Student: How does this minibinder sit on its target, a demethylmenaquinone methyltransferase from Pseudomonadota?

Target: MTMHEQPYRQNPLLRLSYSLIAPLYDAVIERPMRRARQRSLGALPIDECKRVLISGVGTGLDLPWLPAKHHYTALDFNPAMLARARPRSEKMVVQFVLGDSMALPFPDEHFDHVILHLIVAVVPEPQRCLGEAARVLKPGGTIILFDKFLQPQQRAPLRRLFNAITRRIATRMDVVFEEVLRSAPGLEVVSDTPMLGNGWFRAILLRKTAE

Starting binder: MKREIEIEILKYLAKLMKNPSISYDELIEKLKKKFKKKIEIIELKNLYGKIPLNEDGNIYVVFKKKPFFIIIK

Tutor: The binder's first helix lies against the target helix bearing Pro79, Ala83 and Arg86. Its second strand pairs with the target backbone at Leu98, and a binder loop covers target Pro105 to Pro107. All structures and binding changes here are computed, with no measurement to confirm them.

Student: What does p.Tyr48Arg do in that binder loop?

Tutor: Predicted affinity rises. Tyrosine rests on target Phe106 and Pro107, whereas arginine finds no stable partner, so the contacts don't explain the gain. This variant becomes the parent, the design that further mutations build on.

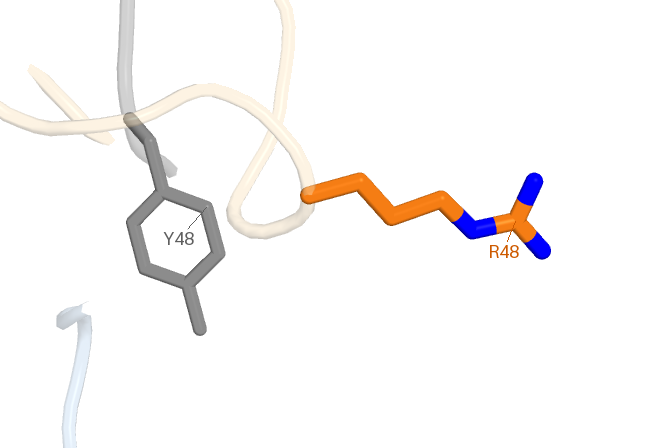
Position 48 in p.Tyr48Arg, old side chain gray and new orange, with no target residue (blue elsewhere) near enough to draw. Each close-up shows one of several predicted models, with close polar atoms joined by dashes; the discussion ignores those that don't recur across predictions.

Student: And p.Ile7Ser/p.Leu47Val/p.Lys50Met/p.Ile51Glu?

Tutor: The modelled interface deteriorates. Binder Val47 and Glu51 settle against target Pro105 and His110, but serine gives up Ile7's packing on target Arg86 and Pro87. That loss may outweigh the gains, though no mutation is isolated.

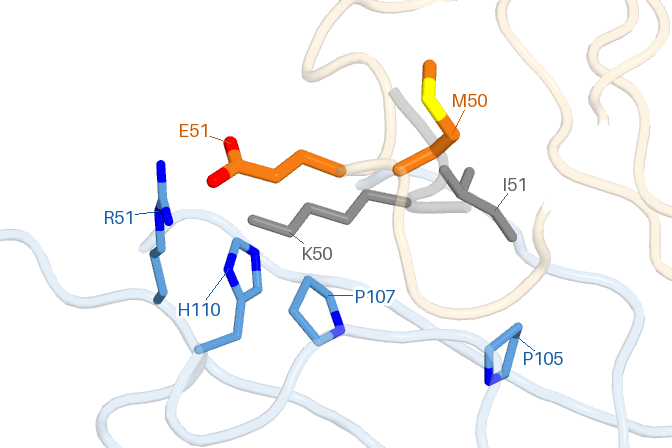
Mutations p.Lys50Met/p.Ile51Glu with target Arg51, Pro105, Pro107 and His110.

Student: What about p.Val61Phe, in the pairing strand?

Tutor: It is predicted to be harmful. Both side chains touch target Leu98, so the ring may add bulk without finding another partner.

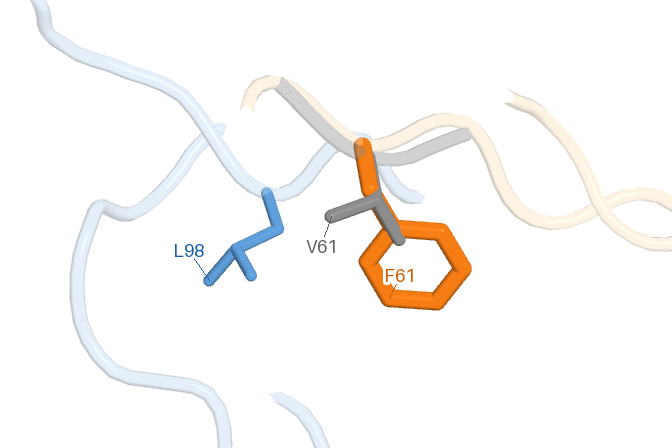
Mutation p.Val61Phe beside target Leu98.

Student: How does p.Glu6Asp fare in the first helix?

Tutor: Predicted affinity falls sharply, although the packing and salt bridge with target Arg86 survive. The contacts leave this unexplained; aspartate's shorter reach and poorer helix propensity may matter.

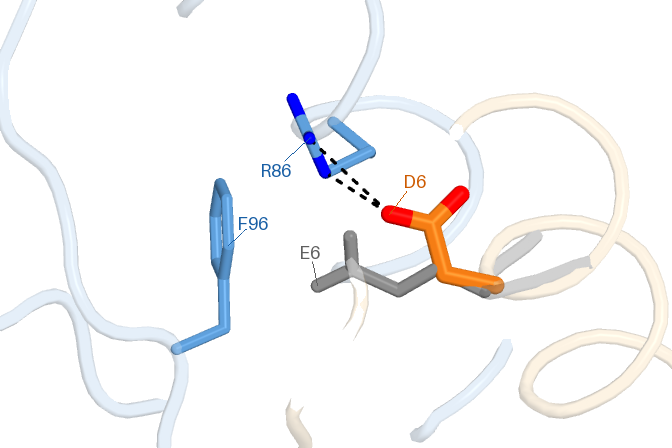
Mutation p.Glu6Asp with target Arg86 and Phe96.

Student: And p.Glu6Lys?

Tutor: It is far less likely to bind, by the model, and has no reliable placement. A positive charge replaces the salt-bridge partner of target Arg86, probably causing repulsion.

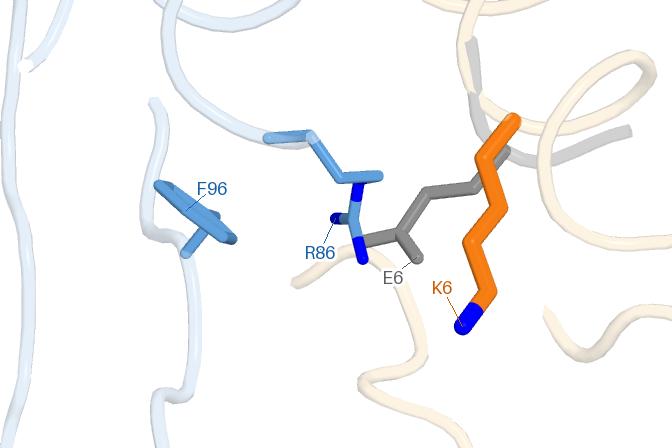
Mutation p.Glu6Lys with target Arg86 and Phe96.

Student: What happens with p.Tyr60Lys?

Tutor: The modelled interface improves, making this the parent. Lysine keeps the strand's backbone hydrogen bonds and the packing on target Val97, while adding a hydrogen bond to the backbone of target Pro105, a plausible source of the gain. Binder Arg48 now also leans on target Phe106.

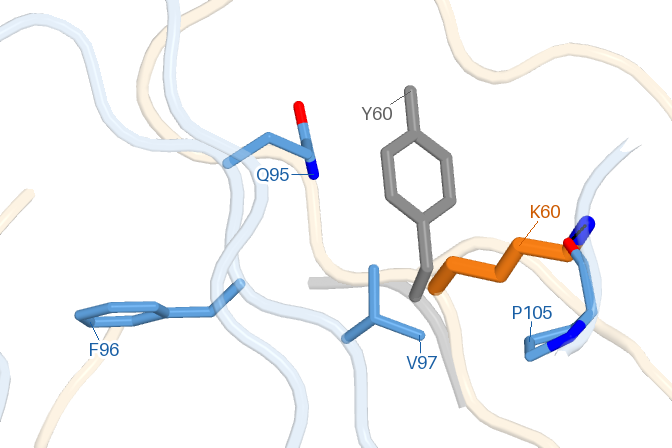
Mutation p.Tyr60Lys with target Gln95, Phe96, Val97 and Pro105.

Student: How about p.Glu6Met/p.Lys11Tyr/p.Arg48Glu/p.Ile51His?

Tutor: Together they are predicted to be harmless but no help, so the parent stays. Binder Glu6 and Arg48 give up their salt bridges to target Arg86 and Glu132. Meanwhile, binder Met6 reaches target Phe96, and binder Tyr11 covers target Ala80 and Ala83. New packing may offset the lost charge pairs.

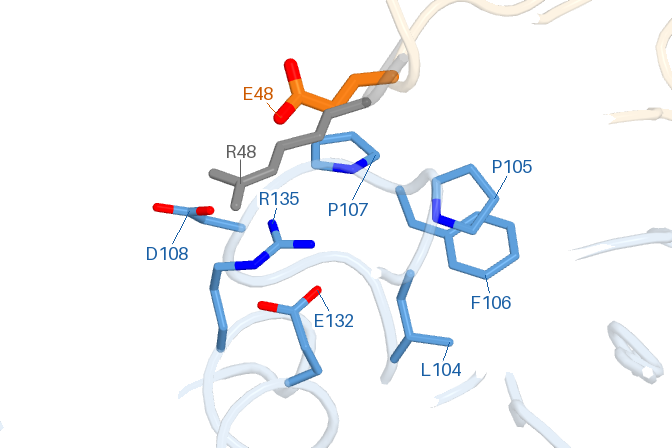
Mutation p.Arg48Glu with target Phe106, Pro107, Glu132 and Arg135.

Student: What does p.Leu10Phe do in the first helix?

Tutor: Predicted affinity falls. The ring keeps leucine's contacts with target Leu82 and Ala83 and adds Phe96. However, binder Leu47 leaves target Pro105, and binder Arg48 loses target Phe106 and Glu132. The local gain may come at the loop's expense.

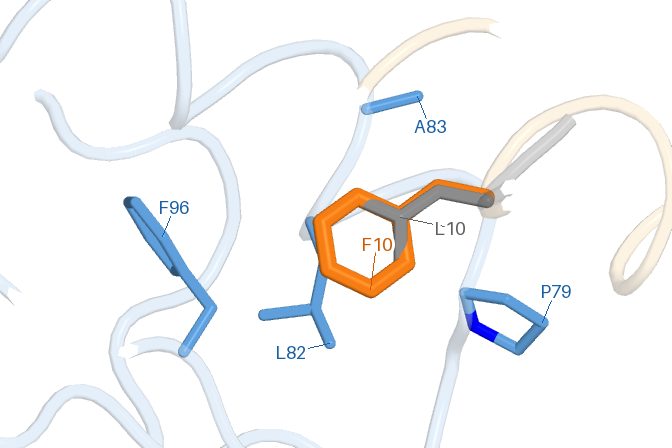
Mutation p.Leu10Phe with target Pro79, Leu82, Ala83 and Phe96.

Student: And p.Glu6Lys/p.Ala14Leu/p.Gly49Met/p.Pro52Tyr?

Tutor: By the model, binding is far less likely, with no convincing arrangement. The charge reversal at binder position 6 could suffice, given its effect alone. Leucine might also crowd target Pro79 and Ala80, where binder Ala14 fits.

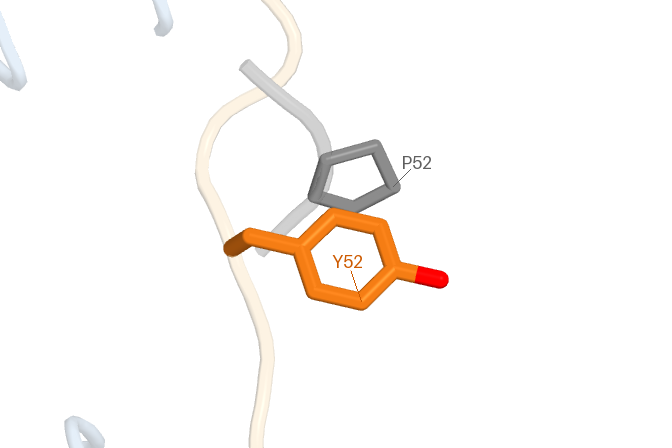
Mutation p.Pro52Tyr overlaid on the parent's pose, with no target residue near enough to draw.

Student: What about p.Pro52Trp, in the loop?

Tutor: The modelled interface deteriorates. Proline has no lasting target contact, and tryptophan reaches target Pro105. But binder Lys60 loses its hydrogen bond there and binder Arg48 leaves target Phe106, suggesting that the ring displaces useful interactions.

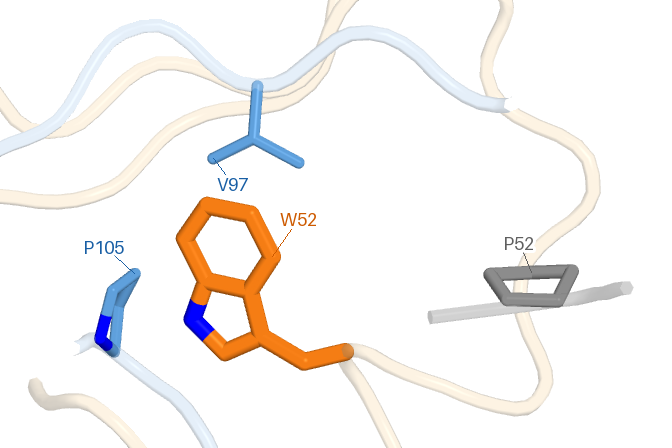
Mutation p.Pro52Trp with target Val97 and Pro105.

Student: And p.Val61Ser?

Tutor: It is predicted to be very harmful. Serine still touches target Leu98, but a small polar group probably covers it poorly and supports the strand less well. Binder Arg48 also loses its salt bridge to target Glu132.

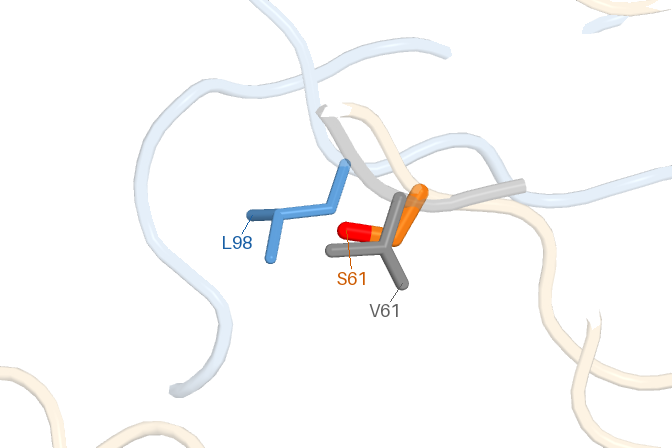
Mutation p.Val61Ser beside target Leu98.

Student: How does p.Leu10Ile compare?

Tutor: Predicted affinity falls steeply. Isoleucine keeps target Leu82 and Ala83 and picks up Pro79, which binder Leu13 loses. Branching near the backbone may disturb how the helix sits.

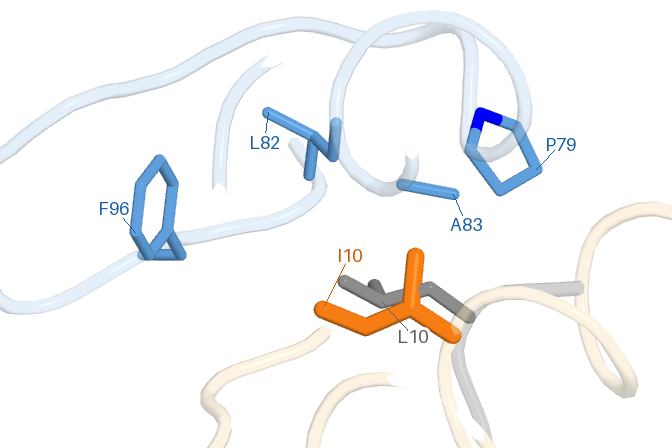
Mutation p.Leu10Ile with target Pro79, Leu82, Ala83 and Phe96.

Student: What about p.Val61Asp?

Tutor: The model finds it much less likely to bind and cannot place it reliably. Putting a charge where valine meets the hydrophobic target Leu98 is probably costly.

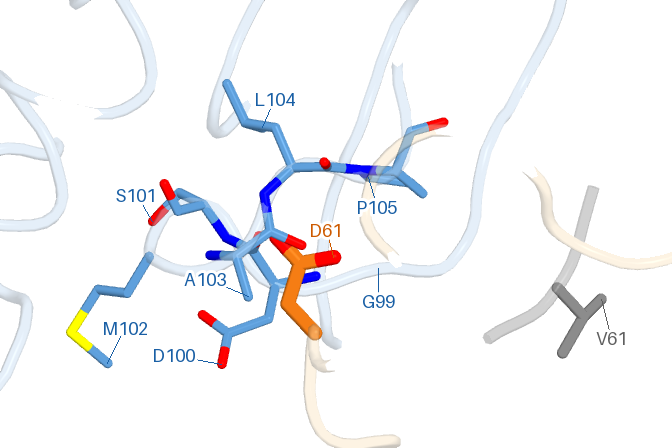
Mutation p.Val61Asp overlaid on the parent's pose, with target Gly99 through Pro105.

Student: And p.Arg3Glu/p.Leu10Gln/p.Leu13Pro/p.Pro52His?

Tutor: Predicted affinity falls a long way, and the docking is uncertain. Binder Arg3's salt-bridge partner, target Glu90, would face a like charge, position 10 turns polar, and proline may break the helix beside target Pro79. Any could contribute.

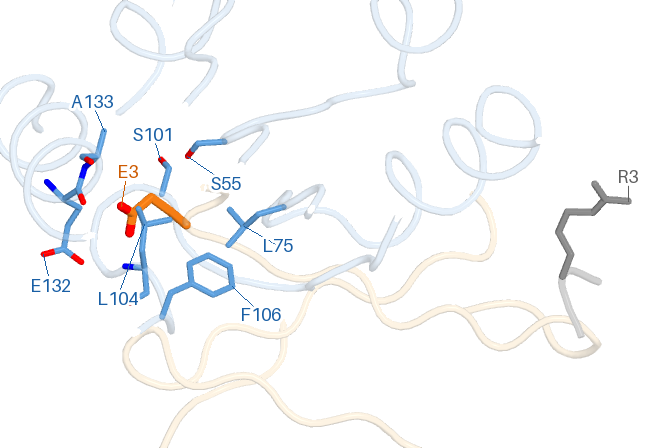
Mutation p.Arg3Glu overlaid on the parent's pose, with target residues including Leu104, Phe106 and Glu132.

Student: What comes of p.Arg48Tyr/p.Gly49Trp/p.Lys60Asp/p.Val62Trp?

Tutor: The modelled interface deteriorates severely, leaving no trustworthy pose. The variant removes the binder side chains that bond to target Glu132 and Pro105, and tryptophan may be too large where binder Val62 meets that proline. The effects can't be separated.

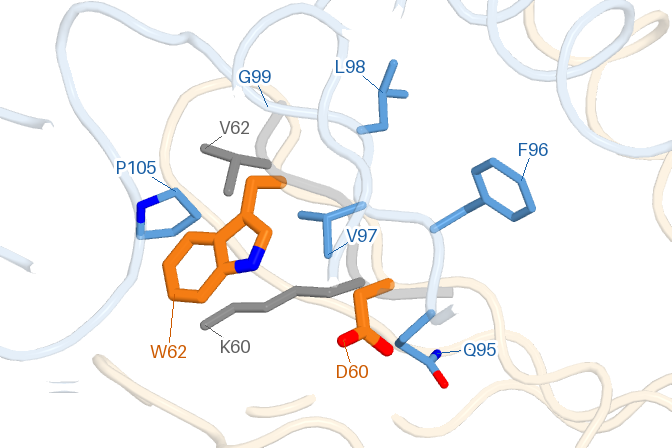
Mutations p.Lys60Asp/p.Val62Trp with target Gln95 through Gly99 and Pro105.

Student: And p.Glu6Tyr/p.Leu10Phe/p.Leu13Val/p.Asn54Met?

Tutor: This set is predicted to be strongly harmful, with no dependable pose. The salt bridge to target Arg86 is removed, and rings on neighboring helix turns might compete for room near target Phe96.

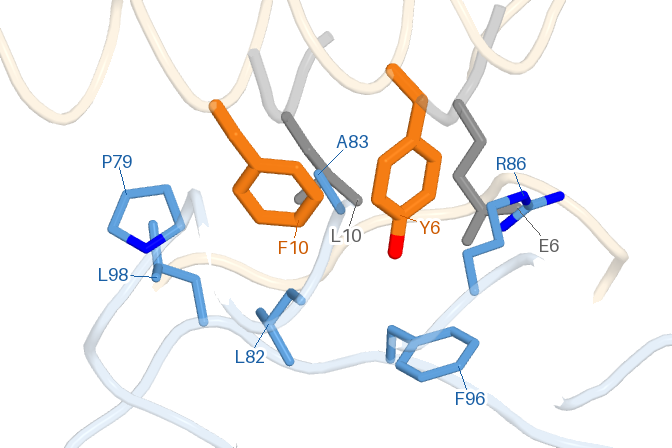
Mutations p.Glu6Tyr/p.Leu10Phe with target Leu82, Ala83, Arg86 and Phe96.

Student: What about p.Leu10Phe/p.Asp25Glu/p.Lys50Glu/p.Asn58Val?

Tutor: Predicted affinity rises, and this becomes the parent. Binder Phe10 again reaches target Phe96, while binder Glu50 settles on target Pro107 and His110, where lysine only grazes the proline. Binder Glu25 makes no stable contact, and Val58 just brushes the target strand. Since p.Leu10Phe alone is predicted to be harmful, its companions evidently matter. Glu50 may steady the loop, but no variant isolates it.

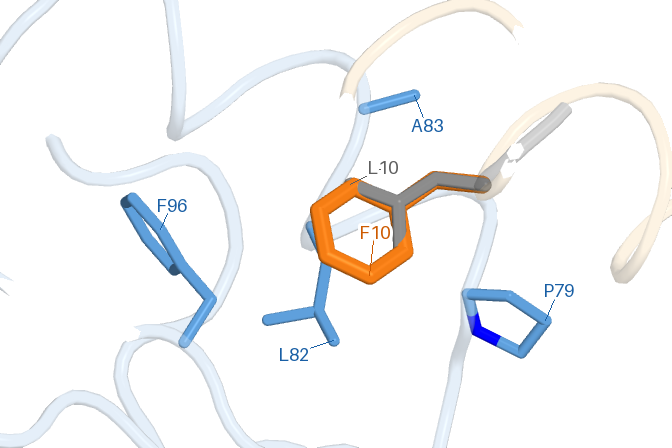
Mutation p.Leu10Phe with target Pro79, Leu82, Ala83 and Phe96.

Student: And p.Phe10Glu/p.Leu47Ala/p.Ile59Leu/p.Lys60Arg?

Tutor: It is far less likely to bind, by the model, which finds no secure placement. Glutamate brings charge to the hydrophobic patch of target Leu82, Ala83 and Phe96, and alanine shortens the side chain resting on target Pro105. Both are plausible causes.

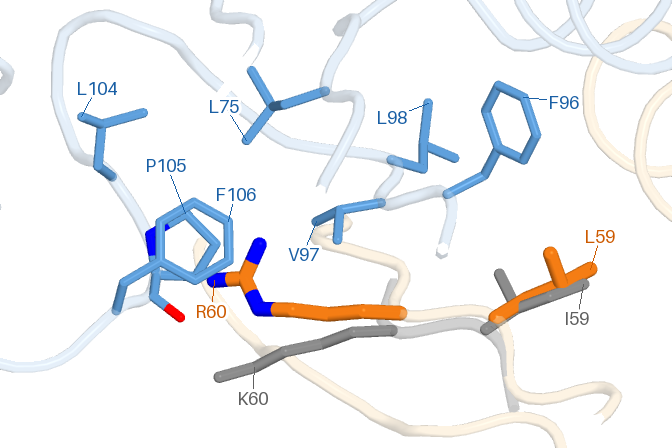
Mutations p.Ile59Leu/p.Lys60Arg overlaid on the parent's pose, with target residues including Phe96, Val97, Leu98 and Pro105.

Student: Which design comes out best overall?

Tutor: The one carrying p.Leu10Phe/p.Asp25Glu/p.Tyr48Arg/p.Lys50Glu/p.Asn58Val/p.Tyr60Lys. Its predicted affinity is far above that of the starting binder, and its interface is confidently modelled.

Final binder: MKREIEIEIFKYLAKLMKNPSISYEELIEKLKKKFKKKIEIIELKNLRGEIPLNEDGVIKVVFKKKPFFIIIK

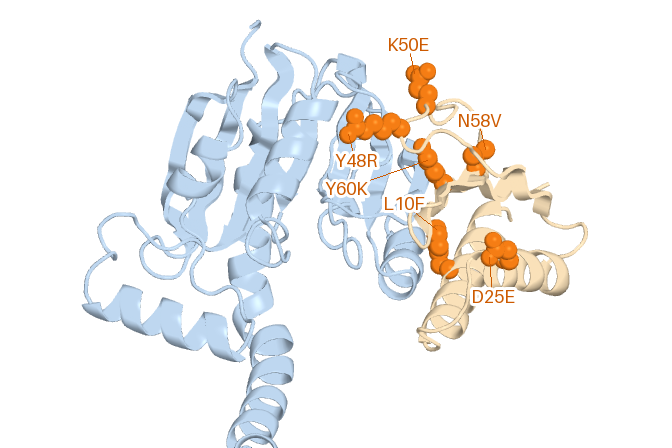
The final complex, target pale blue and binder pale orange, with side chains that differ from the start as orange spheres.

Student: So what does this target want from a binder?

Tutor: On the binder's helix, the predictions favor Arg3 and Glu6 pairing with target Glu90 and Arg86, and hydrophobic residues at 7, 10, 13 and 14 covering the target helix. Position 10 suits leucine, or phenylalanine with the accompanying mutations.

On the binder's strand, they favor backbone pairing at target Leu98, valines at 61 and 62, and Lys60 reaching the backbone of target Pro105. In its loop, the best design has Leu47 on target Pro105, Arg48 bridging to target Asp108 and Glu132, and Glu50 against target Pro107 and His110.

They disfavor lysine or aspartate at binder position 6, isoleucine at 10, tryptophan at 52, and aromatic, polar or charged replacements at 61. An added contact is no guarantee of higher predicted affinity, especially when others are lost elsewhere.